# Designing an antibody Fv against a Branchiibius polyketide cyclase

An aspartate sits in a loop of the target, a polyketide cyclase from Branchiibius, where the starting antibody's light chain meets it with three side chains. The light chain also covers neighbouring strands, while the heavy chain faces a largely acidic stretch of helix and loop. All structures and binding outcomes here are computational predictions, not experimental measurements.

Target sequence: MRRQVAVRGDAPLEVAWHRYVDLDAWPDWSPQIRGVLCDQRTLAPGLRGTVQGLLGVGVPFEVLSVDTAARQWVWRASLLGSAVEMTHLLRTDGDQTVATLIAEGPAIVVLPYLPLATVALGRLTRA

Starting Fv: VH: EVQLQQSGAELVRPGASVKLSCTTSGFGSTIPIIHWVKQRPEQGLEWIGRLNLLSGKTKYDPKFQGKATITVDTSSNTAYLHLSSLTSEDTAVYYCDGPTVRGNMQYWGPGTSVTVSS VL: DIVMTQSPSSLTVTTGEKVTMTCKSSQSLTDPYIGLNFLTWYQQKPGQSPKLLIYWGSTRASGVPDRFTGSGSGTDFTLSISGVQAEDLAVYYCQNNIEYPRTFGAGTKLELK

Predicted complex (target, then binder):
Amino acid sequence: MRRQVAVRGDAPLEVAWHRYVDLDAWPDWSPQIRGVLCDQRTLAPGLRGTVQGLLGVGVPFEVLSVDTAARQWVWRASLLGSAVEMTHLLRTDGDQTVATLIAEGPAIVVLPYLPLATVALGRLTRA
Amino acid sequence: EVQLQQSGAELVRPGASVKLSCTTSGFGSTIPIIHWVKQRPEQGLEWIGRLNLLSGKTKYDPKFQGKATITVDTSSNTAYLHLSSLTSEDTAVYYCDGPTVRGNMQYWGPGTSVTVSS
Amino acid sequence: DIVMTQSPSSLTVTTGEKVTMTCKSSQSLTDPYIGLNFLTWYQQKPGQSPKLLIYWGSTRASGVPDRFTGSGSGTDFTLSISGVQAEDLAVYYCQNNIEYPRTFGAGTKLELK
């Protein structure tokens, strides 16, 4: 299953991008994330670690690509034994920043994730 | 390309303060995190703290709180390490380093020598 | 804070020998979900800045010769150099990369005779 959500906000594009790039900042804008286990805290291709989620849930991940010029990055996370691939894009639209997430994986994982992702992207793009 | 440049050697008196700089030519969207590391003469490496170059947010080793303050000037792509109330134990080389990129070398600056002498 | 203990403090060897040094941490550096070890090894040659050698406990950084081998898990880690060469004269540091502060070991100095 492949689904897309997009959220608009007033944060400058560079501010939103740096919220993605700084893994120590993820709990500040993503309410389902309590922390990240990872040896480096700057987003980079090939990075592997574990997202520490709600209720003590650990979510293994791998970063597949980071394209700074395109403001795009892709990662794979494993939830309930199923892989979900997520593509993140940022663009400007007038004075606003648009954050797009494309999620691909089993429907039982993707569909419940979309509302949570929409909330997180709202906080990512908030000024 | 990302390069880290550090300010020149400092000779200072006890009790003084010093401000060391670390400038990146690729500063911005590619390397937002800078770390500072201390190395006393003929001794090991000590992690001081890190800085997000856009937000100015920092984290420190507790033993450096009160001694070291890390700041940023985004207009000049420069991170600063402020050292206060200098003693002979602050005589060291201070490195800045950028994030490790998988498969690539970590970006370390050349180091700044600080000598505290009465 | 995680305490990192390296041993020995120094080694003197001849070229071609195998050397082994250890790094012990006061807490596990293993991610319990993926099994990766967030332990980093650095090489610092005389008069130079540190250089990344090994990450994830056992993965060589780009350009690092095959003679360097990192191993171990949990709290016990080893760096081995098979067939030491003159250019390997350096101090070797381990670093905890699982939590803040990112503490270093005291280093193992490799000297060639």

Residues are numbered sequentially along each chain, not by an antibody scheme. Each trial modifies the running best and is compared with it.

1. Heavy-chain Gly28 to Tyr is paired with heavy-chain Arg102 to Pro. The glycine, in CDR-H1, has no steady target contact, and the arginine, in CDR-H3, only grazes target Pro45 and Gly46. The pair is expected to hurt greatly, and the starting design stays. The model cannot place the variant with confidence. Either replacement might distort its loop, but their effects cannot be separated.

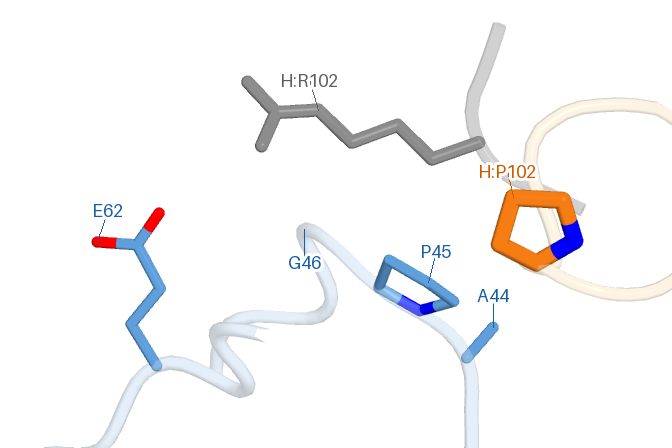
Heavy-chain Arg102 to Pro, laid onto the earlier design's pose, with the old side chain gray, the new one orange and target Ala44, Pro45, Gly46 and Glu62 blue. Each close-up shows one of several predicted models, with close polar atoms joined by dashes; a bond that most other predictions lack is treated as absent in the text.

2. Light-chain Asn97 to Arg alters a CDR-L3 residue that rests against the loop aspartate, target Asp39. This is expected to help and becomes the running best. The arginine keeps the packing, forms a salt bridge with Asp39 and hydrogen-bonds to its backbone. These additions probably outweigh the loss of a hydrogen bond from light-chain Trp56 to the same aspartate.

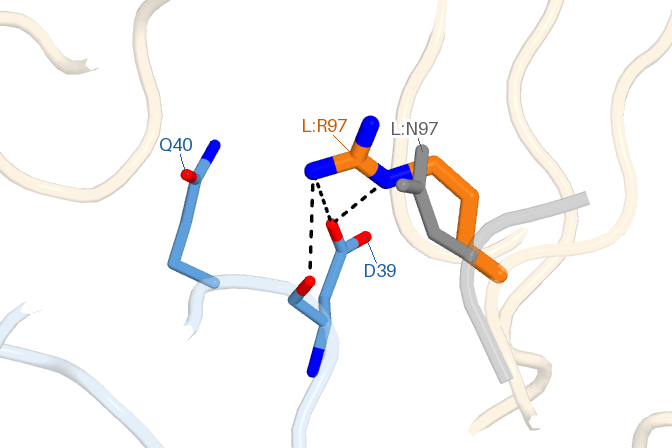
Light-chain Asn97 to Arg, with target Asp39 and Gln40.

3. Heavy-chain Asn52 to Gly removes a CDR-H2 side chain that hydrogen-bonds to target Asp22. The replacement is expected to help, and it is carried forward. Glycine hardly reaches Asp22, but heavy-chain Ser55 takes over the hydrogen bond, and heavy-chain Ile33 gains packing against target Arg41 and Thr42. The freed space seems to let the neighbours settle more closely.

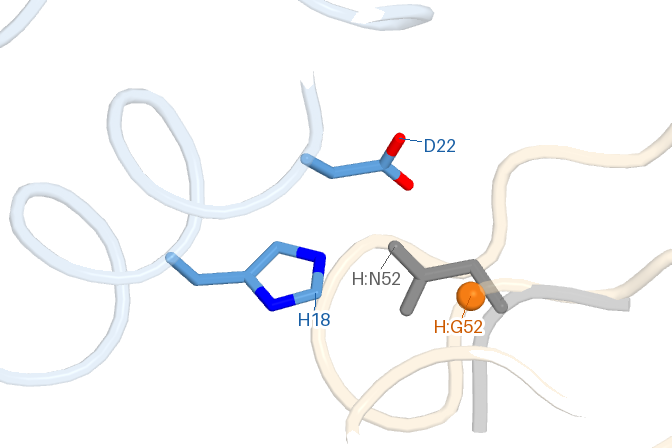
Heavy-chain Asn52 to Gly, with target His18 and Asp22.

4. Light-chain Tyr55 to Thr shrinks a framework residue that makes only glancing contact with target Asp39. It is expected to hurt badly and is dropped. No reliable pose emerges, and so small a contact does not explain the result. The ring may support nearby binding loops.

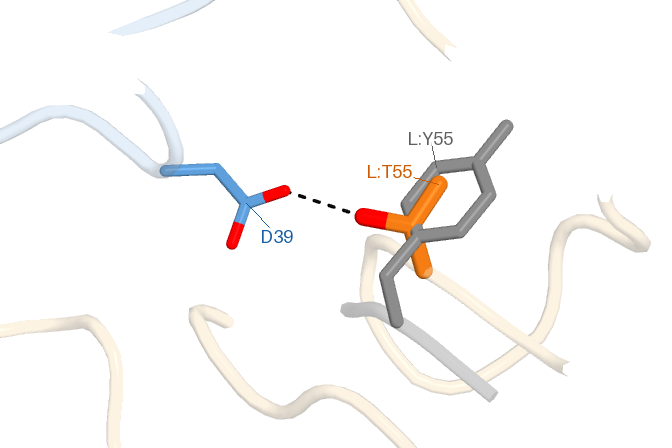
Light-chain Tyr55 to Thr, with target Asp39.

5. Light-chain Asp31 to Val changes a CDR-L1 residue that packs against target Leu37 and hydrogen-bonds to target Thr50. Valine is expected to hurt greatly, so the aspartate stays. The new side chain still meets Leu37 but cannot hydrogen-bond, and light-chain Phe38 loses its own Leu37 contact. The backbone of light-chain Pro32 bonds to Thr50 instead, which suggests that the loop shifts into a poorer fit.

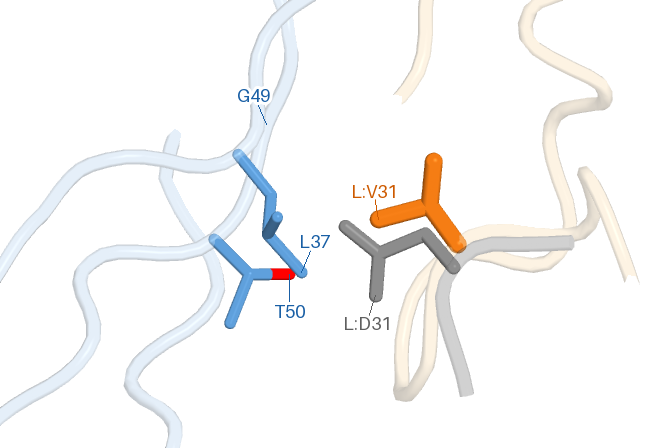
Light-chain Asp31 to Val, with target Leu37, Gly49 and Thr50.

6. Heavy-chain Gly52 to Arg and heavy-chain Lys57 to Arg come together in CDR-H2. The glycine lies at the edge of target Asp22, while the lysine packs against target Asp24 and forms a salt bridge with Asp28. Together they are expected to hurt, and neither is kept. Both arginines form salt bridges with Asp22, and Arg52 also hydrogen-bonds to target Thr42 and the Arg41 backbone. However, heavy-chain Pro32 loses target Val21, and heavy-chain Ile33 loses Asp22 and Thr42. Crowding at position 52 would fit trial 3, though Arg57 may share the blame.

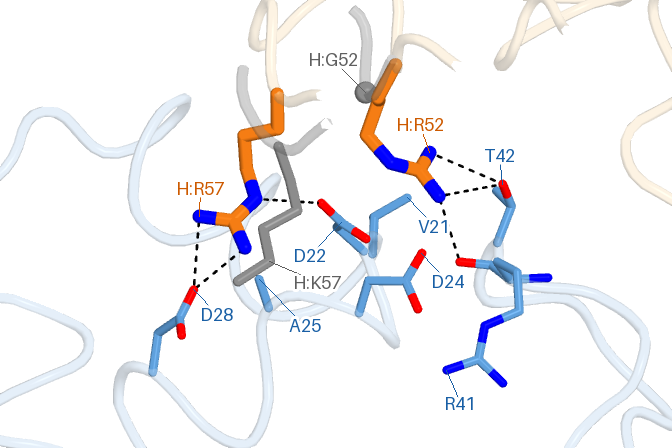
Heavy-chain Gly52 to Arg and Lys57 to Arg, with target residues including Asp22, Asp24, Asp28, Arg41 and Thr42.

7. Light-chain Ile34 to Glu puts a charge in CDR-L1, where isoleucine lies across target Arg48, Gly49 and Pro60. The change is expected to hurt and is discarded. Glutamate forms a salt bridge with Arg48 and still meets Pro60, but gives up the packing on Arg48 and Gly49. A nonpolar cover for these strands appears to be worth more than the charge pair.

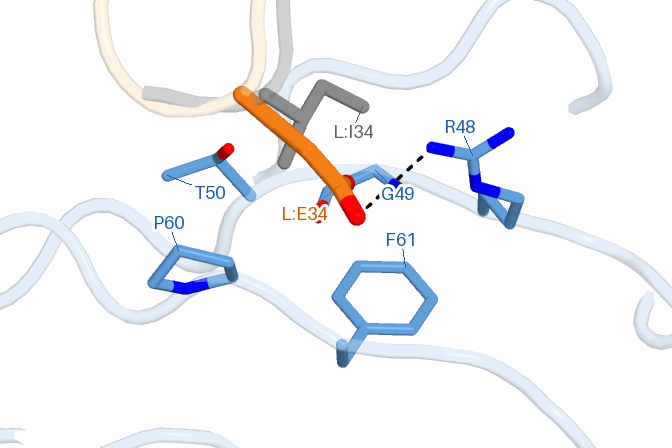
Light-chain Ile34 to Glu, with target Arg48, Gly49, Thr50, Pro60 and Phe61.

8. Heavy-chain Gly103 to Arg adds a side chain in CDR-H3, where the backbone hydrogen-bonds to target Gln40. Little difference is expected, and the running best stands. The arginine packs against target Leu47 while the backbone bond disappears, perhaps an even trade.

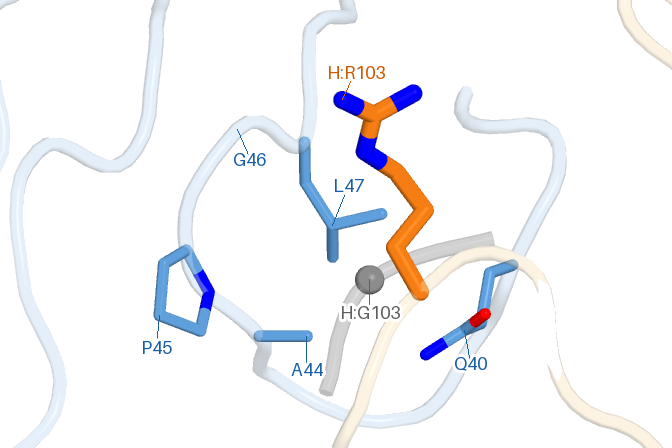
Heavy-chain Gly103 to Arg, with target Gln40, Ala44, Pro45, Gly46 and Leu47.

9. Heavy-chain Leu54 to Phe accompanies light-chain Phe38 to Tyr. The leucine, in CDR-H2, rests on target His18, and the phenylalanine, in CDR-L1, covers target Leu37, Cys38 and Asp39. This combination is expected to help, and both replacements enter the running best. Phe54 extends along the target helix to Glu14 while keeping His18. Tyr38 retains the ring's packing and adds a hydrogen bond to the Leu37 backbone. Each builds on an existing fit, a plausible source of the gain, but neither can be credited alone.

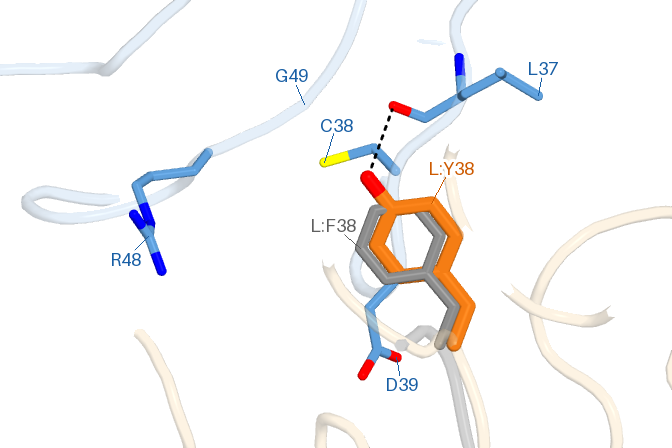
Light-chain Phe38 to Tyr, with target Leu37, Cys38, Asp39, Arg48 and Gly49.

10. Light-chain Tyr38 to Arg exchanges the ring that covers target Leu37, Cys38 and Asp39 for a flexible, positive side chain. It is expected to hurt severely, and tyrosine remains. Arginine gains a salt bridge with Asp39 and a hydrogen bond to the target Arg48 backbone, but loses all contact with Leu37. Several heavy-chain contacts also vanish. This position seems to need a broad aromatic face more than a charge.

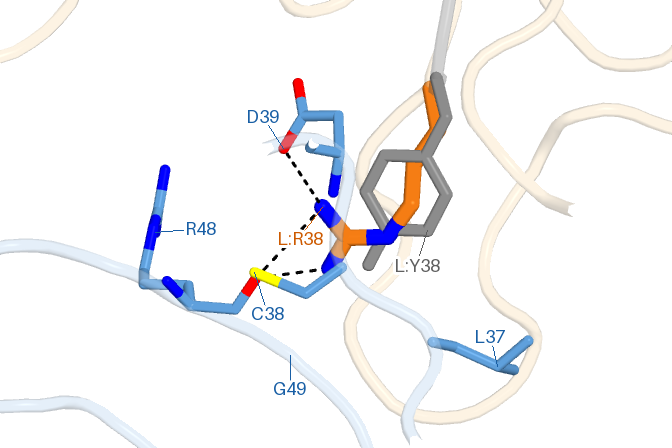
Light-chain Tyr38 to Arg, with target Leu37, Cys38, Asp39, Arg48 and Gly49.

11. Light-chain Leu36 to Asp is combined with light-chain Arg97 to His. The leucine, in CDR-L1, packs against target Arg48, and the arginine packs and pairs with target Asp39. The pair is expected to make no real difference and is not adopted. Asp36 forms a salt bridge with Arg48. His97 lacks the bridge to Asp39 but packs against it and hydrogen-bonds to its backbone. Gains and losses may cancel, or histidine may simply serve as well as arginine.

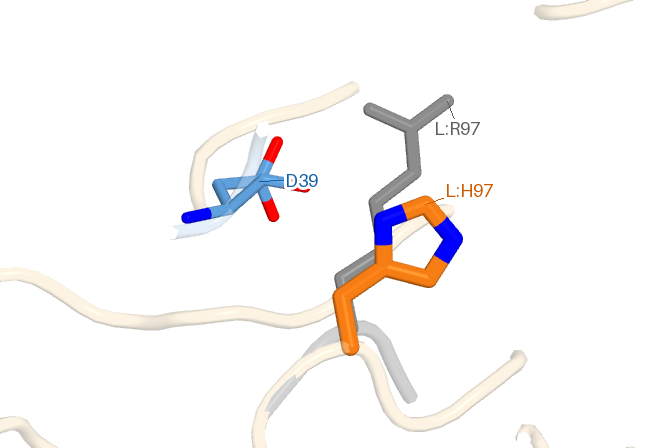
Light-chain Arg97 to His, with target Asp39.

12. Light-chain Ile34 to Arg is made alongside light-chain Tyr55 to Lys. The isoleucine covers target Arg48, Gly49 and Pro60, and the tyrosine just brushes target Asp39. The two are expected to hurt greatly and are set aside. Arg34 keeps the packing and bonds to the target Phe61 backbone, but brings positive charge close to Arg48. Lys55 has no steady contact, and light-chain Asp31 loses target Leu37. Repulsion and loss of the framework ring are both plausible causes, and each position has already fared poorly when changed alone.

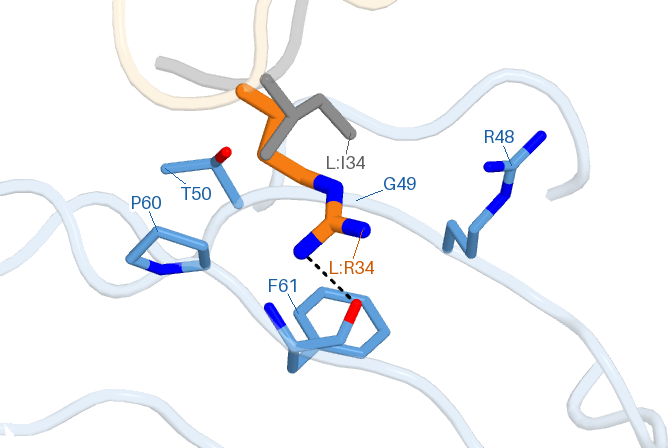
Light-chain Ile34 to Arg, with target Arg48, Gly49, Thr50, Pro60 and Phe61.

13. Heavy-chain Pro99 to Leu replaces a CDR-H3 residue that packs against target Gln40 and Thr42. Predicted binding is about the same, so proline stays. Leucine keeps only Gln40, and the backbone of heavy-chain Thr100 loses its hydrogen bond to that residue. These contacts appear to carry little weight.

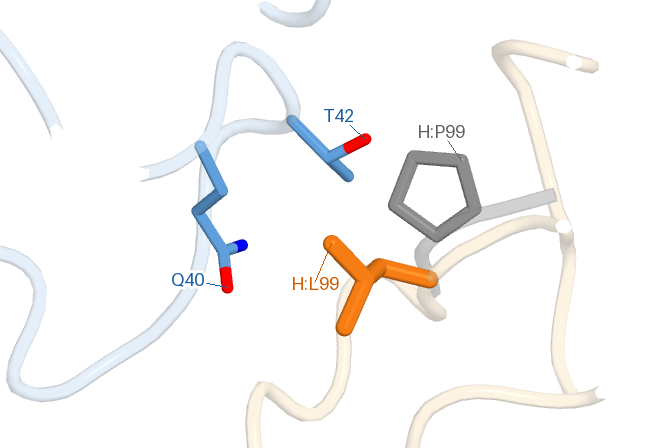
Heavy-chain Pro99 to Leu, with target Gln40 and Thr42.

14. Heavy-chain Phe54 to Ala is paired with light-chain Tyr100 to Phe. The phenylalanine lies on target Glu14 and His18, while the tyrosine, in CDR-L3, packs against target Asp24 and hydrogen-bonds to it. Both replacements are left behind, as the combination is expected to hurt. Ala54 reaches only His18. Phe100 packs against Asp24 and target Arg41 but has no hydroxyl to donate a bond. Reduced helix coverage, the missing bond or both could be responsible.

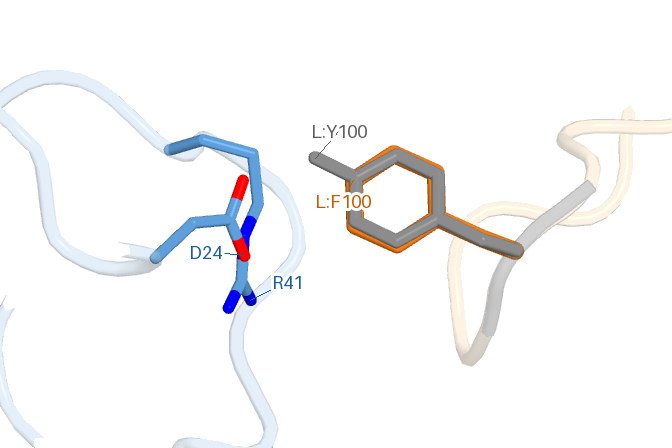
Light-chain Tyr100 to Phe, with target Asp24 and Arg41.

15. Heavy-chain Gly28 to Gln changes a CDR-H1 residue whose backbone, in the running best, hydrogen-bonds to target His18. This is expected neither to help nor to hurt, and glycine is retained. Glutamine finds no steady contact. The backbone bond therefore looks dispensable, and the position can accept at least this side chain.

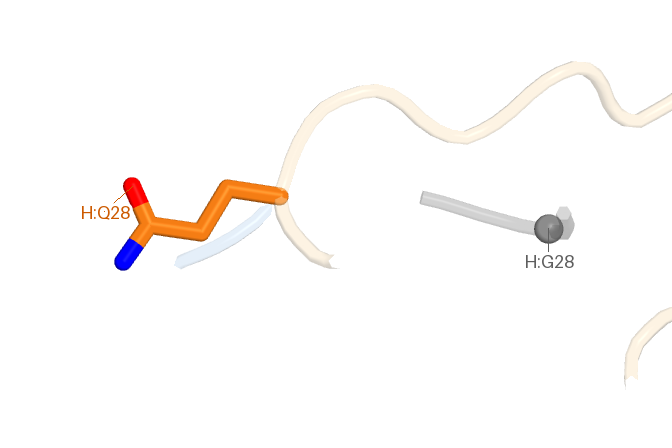
Heavy-chain Gly28 to Gln, with the old binder laid onto the new pose and no target residue close enough to draw.

16. Light-chain Tyr33 to Trp enlarges a CDR-L1 ring that packs against target Thr50 and Gly58 and hydrogen-bonds to the Gly56 backbone. No appreciable change is expected, and the running best holds. Tryptophan keeps the packing and adds target Leu37, while the hydrogen bond and a few heavy-chain contacts drop away. The wider ring may offset these losses.

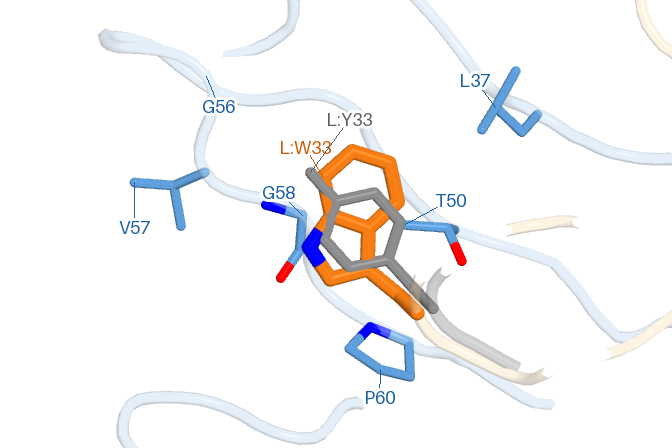
Light-chain Tyr33 to Trp, with target Leu37, Thr50, Gly56, Val57, Gly58 and Pro60.

17. Light-chain Tyr33 to Met puts a flexible side chain in place of the same ring, over target Thr50 and Gly58 and bonded to the Gly56 backbone. The predicted outcome is essentially level, so tyrosine stays. Methionine covers Thr50, Gly58 and target Pro60 without a hydrogen bond. Taken with tryptophan, this suggests that packing matters more here than either the hydroxyl or the ring.

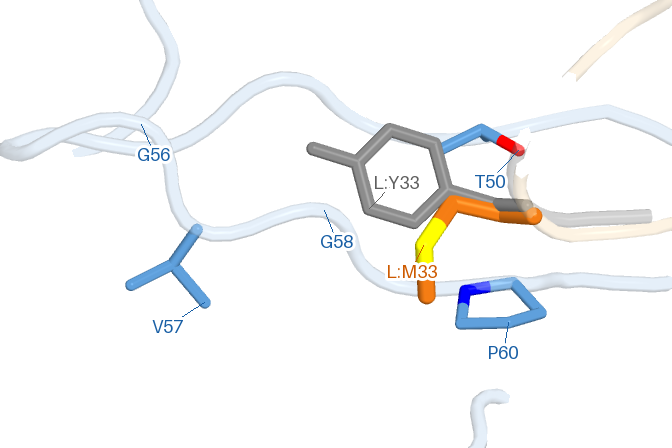
Light-chain Tyr33 to Met, with target Thr50, Gly56, Val57, Gly58 and Pro60.

The best design overall is that of trial 9, which carries heavy-chain Asn52 to Gly and Leu54 to Phe, and light-chain Phe38 to Tyr and Asn97 to Arg. It is predicted to bind far better than the starting design, and its interface is modelled with confidence.

Final Fv: VH: EVQLQQSGAELVRPGASVKLSCTTSGFGSTIPIIHWVKQRPEQGLEWIGRLGLFSGKTKYDPKFQGKATITVDTSSNTAYLHLSSLTSEDTAVYYCDGPTVRGNMQYWGPGTSVTVSS VL: DIVMTQSPSSLTVTTGEKVTMTCKSSQSLTDPYIGLNYLTWYQQKPGQSPKLLIYWGSTRASGVPDRFTGSGSGTDFTLSISGVQAEDLAVYYCQNRIEYPRTFGAGTKLELK

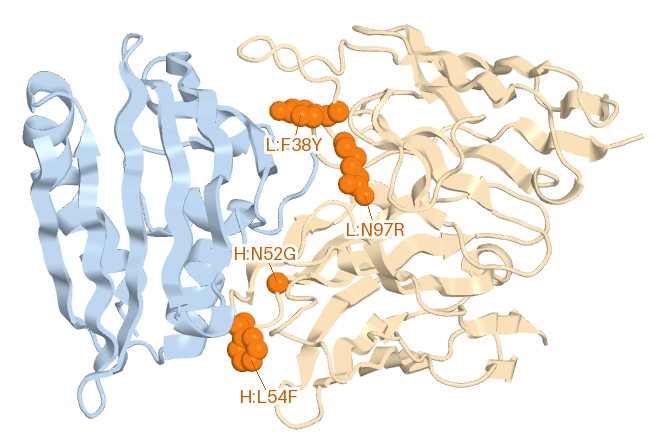
The whole final complex, with the target pale blue, the binder pale orange and the side chains that differ from the start as orange spheres.

Over the target's strands and Asp39 loop, the predictions favor close light-chain packing supported by well-placed polar groups. They favor an aromatic ring at light-chain 38 over target Leu37 to Asp39, an aspartate at light-chain 31 to bond with target Thr50, and a nonpolar side chain at light-chain 34 over target Arg48, Gly49 and Pro60. Arginine at light-chain 97 suits target Asp39, though histidine may also serve. Light-chain 33 accepts several large, mostly nonpolar side chains, whereas framework light-chain Tyr55 is best kept despite its slight contact.

At the acidic stretch, the predictions favor glycine at heavy-chain 52, leaving room for heavy-chain Ile33 and Ser55. Heavy-chain Arg50 and Lys57 already supply salt bridges to target Asp22, Asp24 and Asp28. Phenylalanine at heavy-chain 54, against target Glu14 and His18, and tyrosine at light-chain 100, bonded to target Asp24, are favored on the evidence of paired replacements only. The changes to avoid are those that crowd CDR-H2, give up contact with target Leu37, or trade the packing at light-chain 34 or 38 for a salt bridge.